The starting design was a 94-residue minibinder that sat with its second helix against an HTH hxlR-type domain-containing protein from Actinomycetota. All the structures and binding outcomes here were predicted, not measured.

Target sequence: MALPREYPGENCPIARSLEIIGERWTLLIVRDAFYGVRRFTDFQTHLDIPKAVLSQRLALLVQEGVLGTAASVTGGRDEYVLTSKGRQLWPVLATLAQWGAQNYQTAEQRRTFVHAGCGGKLSPRGVCARCGETPGPADMATSPPRQSRVRRDDAISKALQHPHRLLEPIQPTTTSSGSPRY

Starting binder: SSVEAEARALLDKMDAKLEALRRQVEAYIANPDPDADTDDIYYSIFKIYADVYRLQREFGDRLSPEARARFERFKAAFQALIDRFDEAVRRKRQ

Computed backbone of the complex, before any changes:
């Protein structure tokens, strides 16, 4: 069982951070939370992560204050939502994604981001080409890559084939068939 | 000794939750329905993990040797129960 302290005696801030976000799946869960995924089942189906592992990862992220729980507006089980502490991880994710895209993807395979308030395209480093600002994730929208491949057919993967504002609850774009309850 | 009392109280609460989870898993195994609901069990697992992480964060290196040994036995029993549940889910859905 993974515990928050896997590096005893280590005082490096990177090592301390890895005790929280360094396990397999964890940064992908945080990524999906930035996309607006909030429900256990949506995390599970989008990531194809074993449910017991997801339970463990969510518990750690909540205990460490990266995610919080919020009452569902539909009266179901609590939802998992990024806290202000959790939103501070956006530059970590963005930089990691840039490194991965530079080394393992073509430009046509990379998701694009725009400055939501301005409409300008964001560079890979997050600078708006129109206004020169570097918006935070609440002021970003994402669009699918030009050579988009739907690797999975779950509702979250389908919703991400359309433009979407970060941190807003993900709205499945499926038509009348398979409409999820929220 | 206040640390010891607080840690013991949390471990007692965790043991009670683990026993409740064991009963949930046994009921799931005994249910012949291959589509028997699992959501409450995974939520119980989430809640026990939250207690495990809380105990480690709040008391960690300050646990007495006896409390540390009790905590390690708890974690082993919890993992074994999770493994037993995961196996049961696989068998029921094959």
């Amino acid at each position: 069982m993974a515990l928050p302290r896997e590096y005893p005696g280590e005082n490096c801030p990177i090592a301390r951070s890895l005790e929280i976000i360094g396990e397999r799946w964890t940064l992908l869960i945080v990524r999906d939370a930035f996309y607006g995924v909030r429900r256990f089942t949506d995390f599970q189906t989008h990531l194809d992560i074993p449910k017991a592992v997801l339970s463990q990862r969510l518990a750690l992220l909540v205990q460490e204050g990266v995610l919080g729980t919020a009452a569902s507006v539909t009266g179901g089980r609590d939802e998992y939502v990024l806290t202000s502490k959790g939103r501070q991880l956006w530059p970590v994710l963005a930089t990691l994604a840039q490194w991965g895209a530079q080394n393992y993807q073509t430009a046509e395979q990379r998701r694009t981001f725009v400055h939501a308030g301005c409409g300008g395209k964001l560079s890979p480093r997050g600078v708006c080409a129109r206004c020169g600002e570097t918006p935070g994730p609440a002021d970003m929208a994402t669009s699918p890559p030009r050579q988009s491949r739907v690797r999975r057919d779950d509702a979250i993967s389908k919703a991400l084939q359309h433009p979407h504002r970060l941190l807003e609850p993900i709205q499945p774009t499926t038509t009348s068939s398979g409409s999820p309850r929220y | 000794s206040s640390v010891e009392a607080e840690a013991r109280a949390l471990l007692d609460k965790m043991d009670a939750k683990l026993e409740a989870l064991r009963r949930q898993v046994e009921a799931y195994i005994a249910n012949p329905d291959p589509d028997a609901d699992t959501d409450d069990i995974y939520y119980s697992i989430f809640k026990i993990y939250a207690d495990v992480y809380r105990l480690q964060r709040e008391f960690g290196d300050r646990l007495s040797p006896e409390a540390r040994a009790r905590f390690e036995r708890f974690k082993a029993a919890f993992q074994a129960l999770i493994d037993r549940f995961d196996e049961a889910v696989r068998r029921k859905r094959q």

Along helix 2, binder Tyr42, Ile45, Phe46, Tyr49 and Tyr53 covered the target's helical stretch from Lys51 to Gln63. At one end, binder Asp40 and Tyr43 met target loop residue Arg77, and at the other, binder Arg57 hydrogen bonded to the backbone of target Gln63.

The predicted outcome of V52L+Y53M was a large loss of binding. Binder Tyr53 had hydrogen bonded to target Gln56 and packed against it, Ala59, Leu60 and Gln63, while binder Val52 had no consistent partner. The mutant could not be placed reliably. Losing the ring was a plausible cause, though the larger leucine may have contributed.

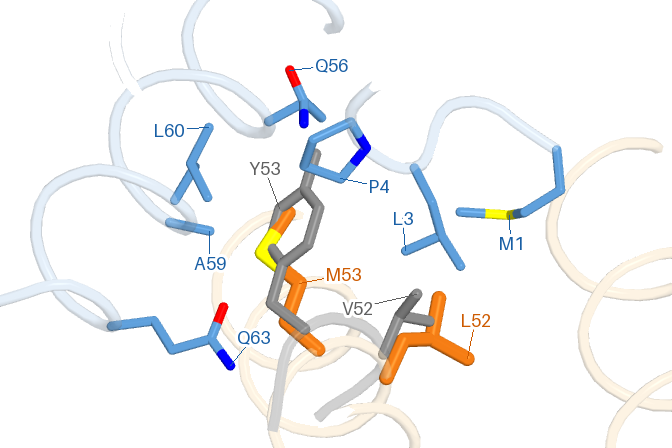
V52L+Y53M, with old side chains in gray, new ones in orange, and target residues including Gln56, Ala59, Leu60 and Gln63 in blue. The close-ups each come from a single predicted structure, whose polar contacts are dashed; the description keeps to bonds found in a majority of the models.

Y53F+Q56R made the binder a stronger predicted partner than the starting design. Phe53 gave up the hydrogen bond, kept the packing and added target Leu3 and Pro4. Binder Arg56, unlike the glutamine it replaced, also reached this N-terminal loop, touching Leu3, hydrogen bonding to the Pro4 backbone and forming a salt bridge with Glu6. Binder Tyr49, Val52 and Gln79 gained loop contacts too. The wider footprint probably helped, and this mutant became the template, the design on which further substitutions were made.

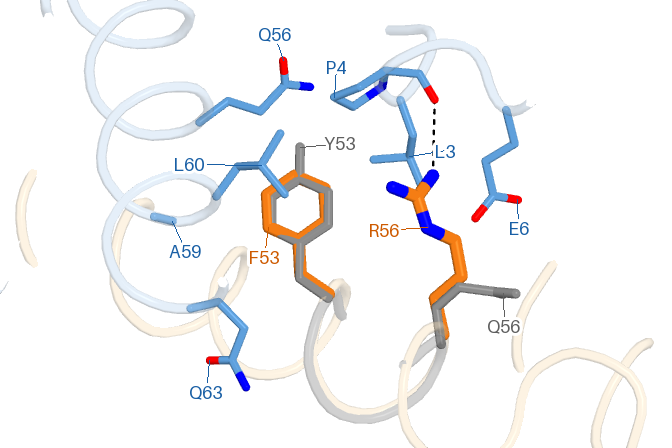
Y53F+Q56R beside target Leu3, Pro4, Glu6, Gln56 and Leu60.

Introduced into the template, Y49F+F53Y lowered the computed affinity. Tyr53 regained its hydrogen bond to target Gln56, and binder Tyr43 gained one to target Asp78, while Phe49 kept target Met1 and Gln56 but lost Leu3. Extra hydrogen bonds need not pay, since polar groups must shed water to make them.

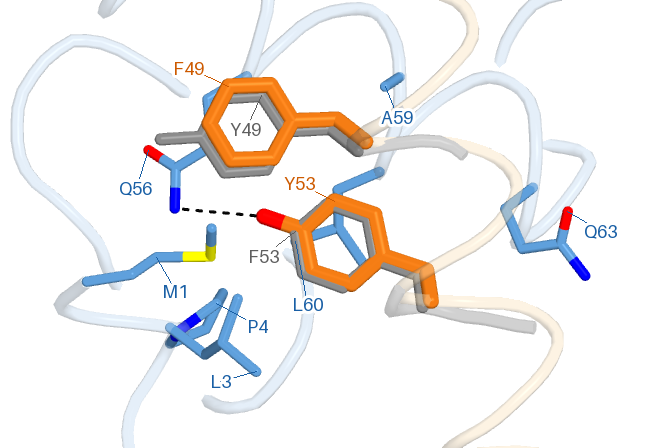
Y49F+F53Y with target Met1, Leu3, Gln56 and nearby residues.

Modelling T38A+I45N suggested much poorer binding. Binder Ile45 had packed against target Ser55, which asparagine only grazed, and Ala38 lost the threonine's faint contact with target Lys51. Putting a polar amide in place of a hydrophobic packing group seemed the likelier problem, although the two substitutions were not separated.

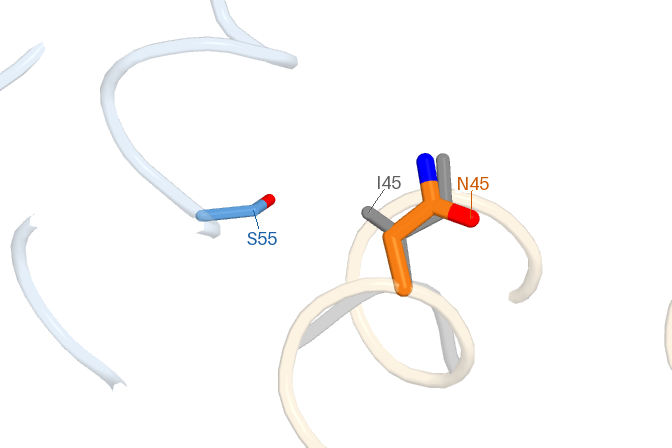
I45N next to target Ser55.

With R56Q+I82R, the binder's predicted hold loosened sharply. Binder Gln56 retained only a trace of the arginine's loop contacts, at target Glu6. Arg82 lost the isoleucine's marginal contact with target Ala52, and binder Ile45 came off target Ser55. A charge at position 82 may have disturbed the packing of helix 3 within the binder.

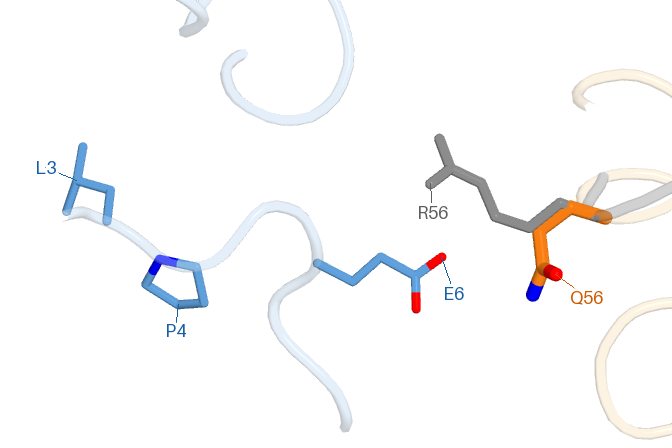
R56Q facing target Leu3, Pro4 and Glu6.

For Y43N+Q79M, the computed result was a severe loss of binding. Binder Tyr43 had lain against target Arg77 and binder Gln79 against target Met1, and their replacements scarcely reached those partners. The binder also lost its Asp40 salt bridge and its packing against target Phe40 and Ser55, suggesting a disturbance that spread beyond the substituted sites.

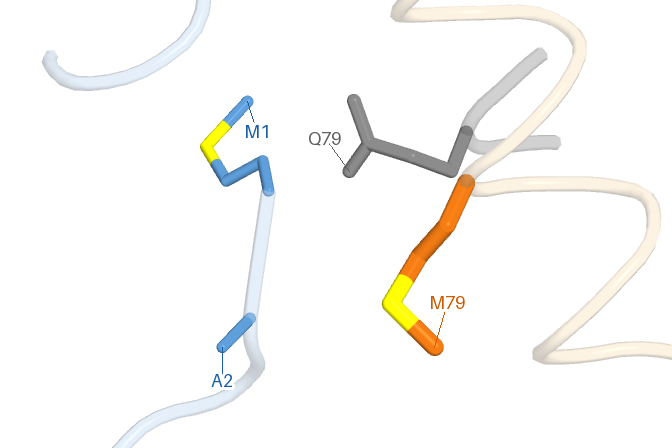
Q79M near target Met1 and Ala2.

R56E+F85L left the binder about as potent as the template in the prediction. Glu56 gave up the arginine's loop contacts and put a negative charge near target Glu6, while position 85 stayed off the interface. Binder Thr38 gained a hydrogen bond to target Lys51, and binder Tyr49 picked up target Ser55, perhaps compensating. The salt bridge to Glu6 thus looked dispensable, but the template was kept.

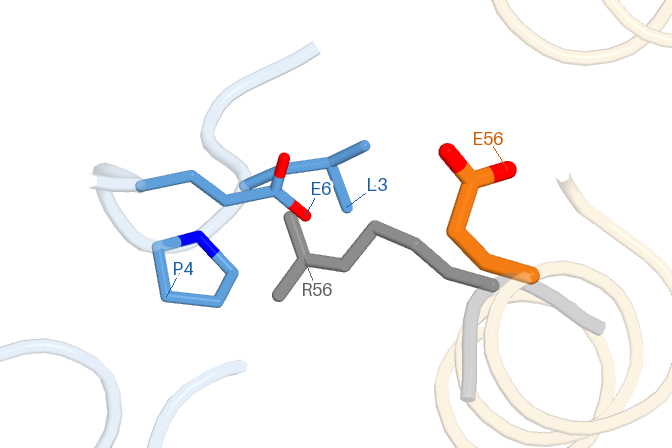
R56E alongside target Leu3, Pro4 and Glu6.

Placed in the template, Y42E+F53G badly compromised the expected affinity. Binder Tyr42 had packed against target Phe40, Lys51 and Ala52, and binder Phe53 had bridged the target's helix and N-terminal loop. No dependable binding arrangement emerged without the two rings. Glycine offers no side chain for packing and may also have weakened helix 2.

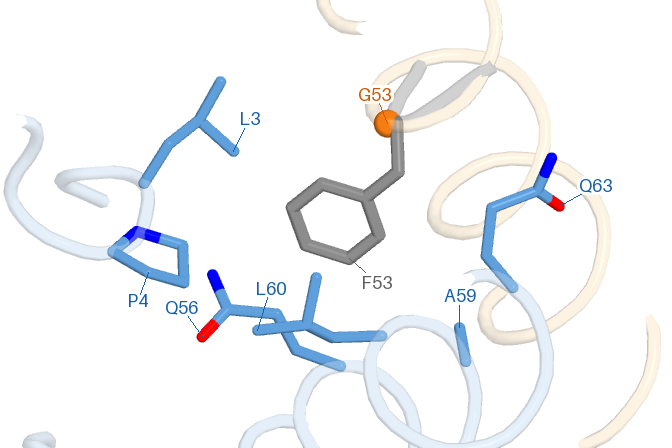
F53G overlaid on the template's pose, with target Leu3, Pro4, Gln56 and Leu60.

The calculation for F53Q+R54S pointed to far weaker binding. Again the complex was too uncertain to read new contacts from. Binder Arg54 had only brushed target Gln63, so suspicion fell mainly on replacing Phe53 with a polar side chain among target Leu3, Pro4, Ala59 and Leu60.

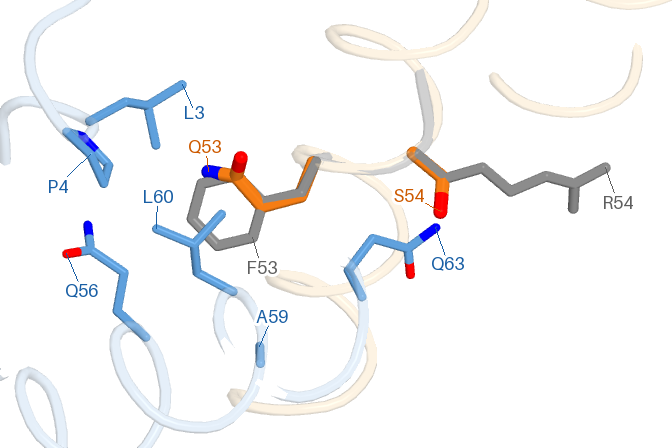
F53Q+R54S overlaid on the template's pose, with target Leu3, Ala59, Leu60 and Gln63.

With F46V+R56L, the modelled grip slackened greatly. Binder Phe46 had reached target Ser55, Leu58, Ala59, Val62 and Tyr80, whereas valine met only Phe40 and Ser55 and was presumably too short for this largely hydrophobic patch. Leu56 hardly touched target Leu3, and binder Tyr49 and Val52 lost that residue too, with Val52 shifting to target Met1.

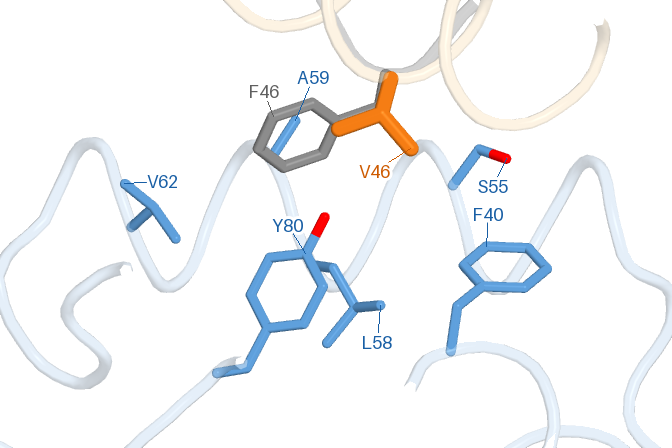
F46V among target Phe40, Ser55, Leu58, Ala59, Val62 and Tyr80.

The predicted effect of I45E+Y49S was a major loss of engagement. Binder Ile45 had covered target Ser55, and binder Tyr49 had rested on target Met1, Leu3 and Gln56. The mutant had no trustworthy placement, plausibly because a charged residue and a small polar one stripped packing surface from the middle of the binding face.

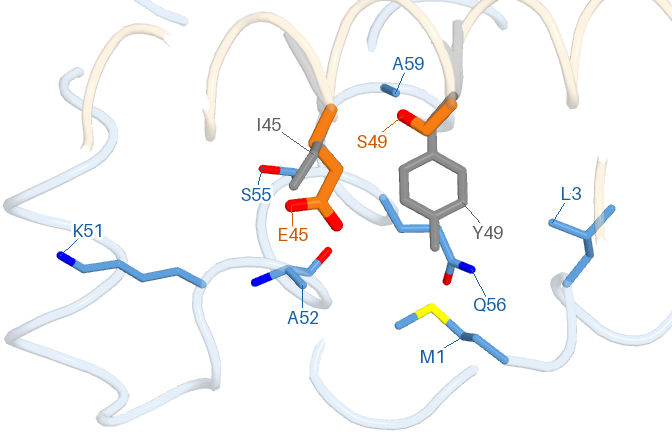
I45E+Y49S overlaid on the template's pose, with target Met1, Leu3, Ser55 and Gln56.

Y42E+R56M rendered the binder much less potent than the template in the model. Glu42 kept target Phe40, Lys51 and the backbone hydrogen bond to Ser55, and even formed a salt bridge with Lys51, but lost Ala52. Met56 held only target Leu3, which binder Val52 no longer touched. The new charge pair apparently could not offset the combined losses.

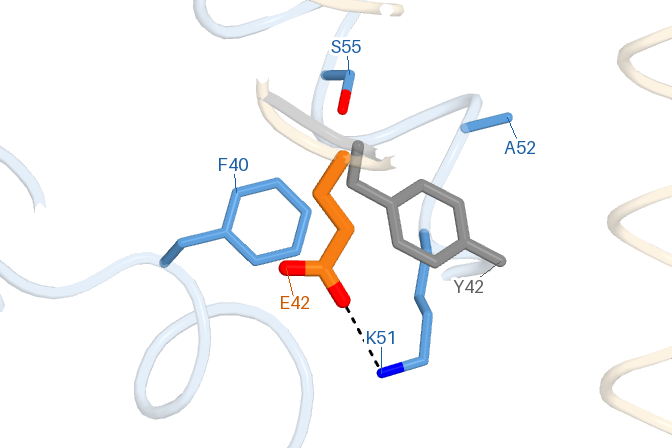
Y42E against target Phe40, Lys51, Ala52 and Ser55.

Built into the template, Y42Q+R56K gave a far lower predicted affinity. Gln42 kept target Phe40 and the backbone bond to Ser55 but no longer packed against Lys51 or Ala52. Lys56 preserved the contact with target Leu3 and the Glu6 salt bridge, though not the bond to Pro4. With so conservative a change at 56, the missing Tyr42 ring seemed the better explanation.

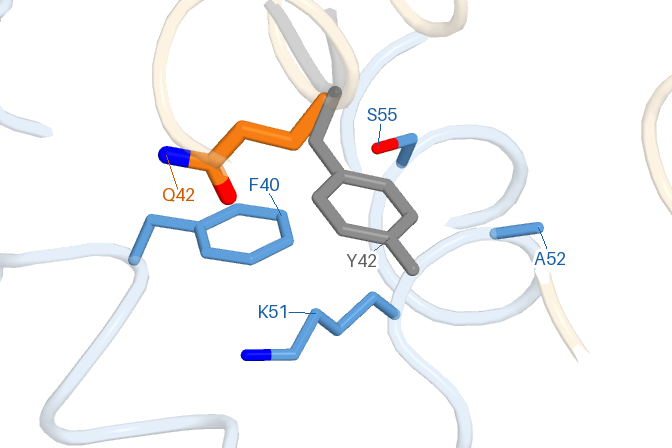
Y42Q against target Phe40, Lys51, Ala52 and Ser55.

Modelling Y49F+D86E suggested better binding, and this mutant became the template. Phe49 touched target Met1, Leu3 and Gln56 just as tyrosine had, and Glu86, like aspartate, only skimmed target Ala52, so the contacts did not explain the gain. Y49F had fared worse when paired with F53Y, which hinted that the hydroxyl at 53 had been the liability there, though D86E could also have made the difference.

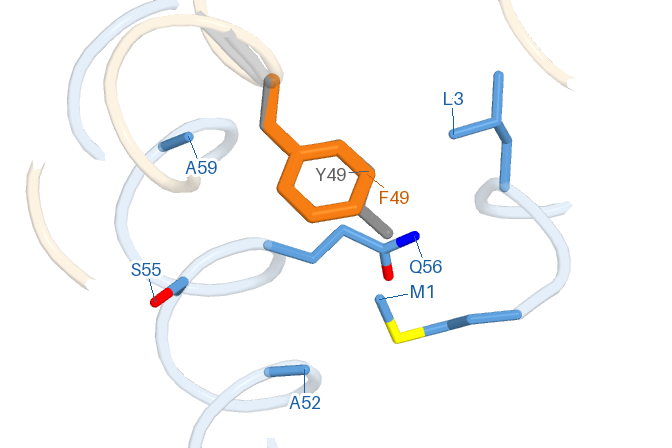
Y49F with target Met1, Leu3, Ser55 and Gln56.

With A50L+R54K, the computed hold tightened, and both substitutions joined the template. Binder Ala50 had scarcely reached target Ala59 and Gln63, but leucine packed against both and against Val62. Lys54 stayed as marginal to target Gln63 as arginine had been. Filling spare room with a hydrophobic side chain was the likely benefit, although A50L was not tested alone.

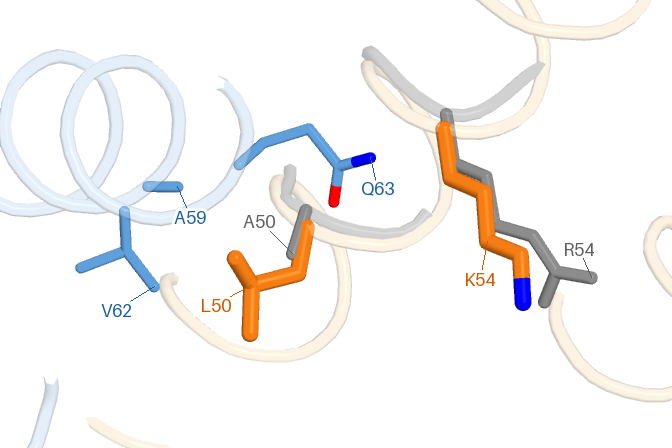
A50L+R54K beside target Ala59, Val62 and Gln63.

The outcome of Y43D+Q79I was essentially no change in predicted binding, so the template stayed. Binder Tyr43, which in this template hydrogen bonded to target Asp78, gave way to an aspartate paired with target Arg77. Ile79 still packed against target Met1 but lost the hydrogen bond to its backbone. Elsewhere, packing was gained at target Ala52 and lost at Phe40, Ser55 and Leu3, and these trades may have cancelled out.

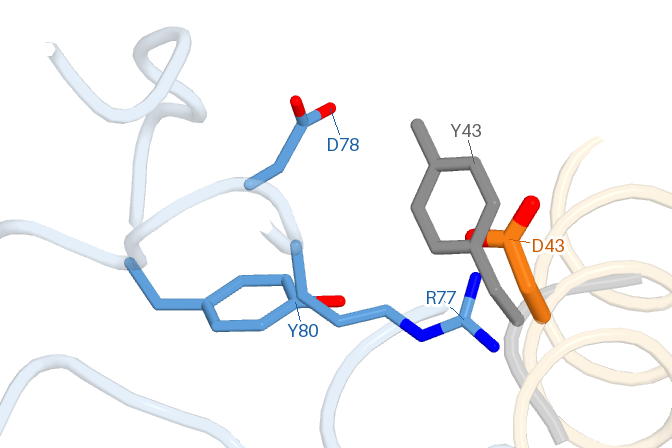
Y43D near target Arg77, Asp78 and Tyr80.

K54R+F85L left the binder's expected potency about level with the template's, and was not kept. Either basic residue at 54 only grazed target Gln63, and position 85 again had no lasting contact. Binder Thr38 gained a hydrogen bond to target Lys51, while binder Arg56 lost its bond to target Pro4.

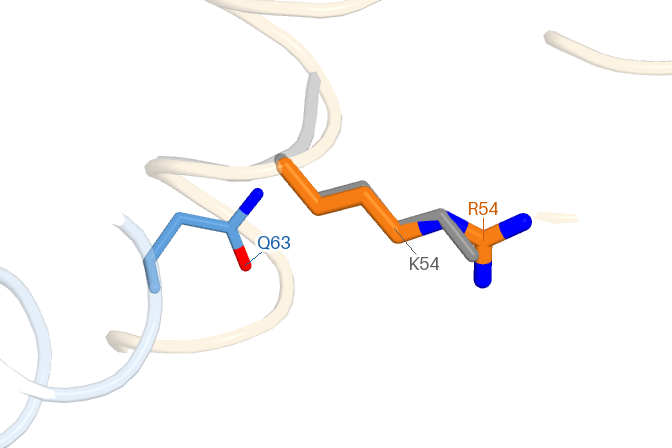
K54R next to target Gln63.

The best design overall therefore carried Y49F+A50L+Y53F+R54K+Q56R+D86E. It had a confidently modelled interface and was predicted to bind far better than the starting design.

Final binder: SSVEAEARALLDKMDAKLEALRRQVEAYIANPDPDADTDDIYYSIFKIFLDVFKLRREFGDRLSPEARARFERFKAAFQALIDRFEEAVRRKRQ

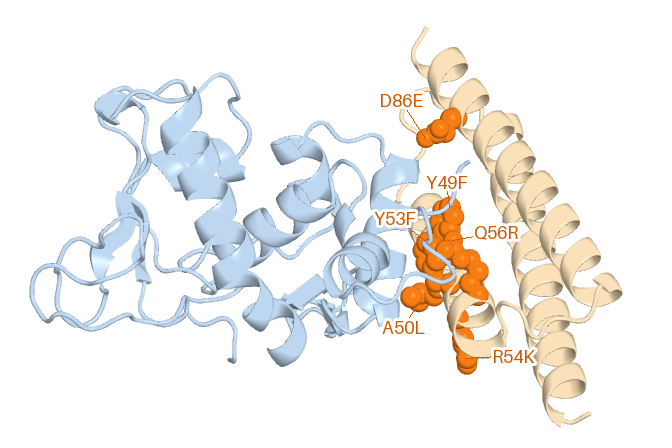
The final complex, with the target in pale blue, the binder in pale orange and side chains that differ from the start as orange spheres.

For this target, the predictions favored a continuous aromatic and hydrophobic face on binder helix 2. That meant Tyr42 over target Phe40, Lys51 and Ala52, binder Ile45 against target Ser55, and a large ring at 46 reaching target Leu58, Val62 and Tyr80. The face continued with an aromatic at 49, leucine at 50 against target Ala59 and Val62, and phenylalanine at 53 linking the target's helix to its N-terminal loop. Because substitutions came in pairs, each of these preferences remained an inference.

Around that face, the favored design made polar contacts through binder Asp40, Tyr43, Arg56, Arg57 and Gln79. This rim was more negotiable, since certain pairs tolerated aspartate at 43, glutamate at 56 or isoleucine at 79, though other pairs involving the same positions did badly. The predictions consistently disfavored mutants that removed a ring at 42, 46, 49 or 53, or put a polar or charged residue in place of Ile45 or Ile82, even when a new salt bridge came in exchange.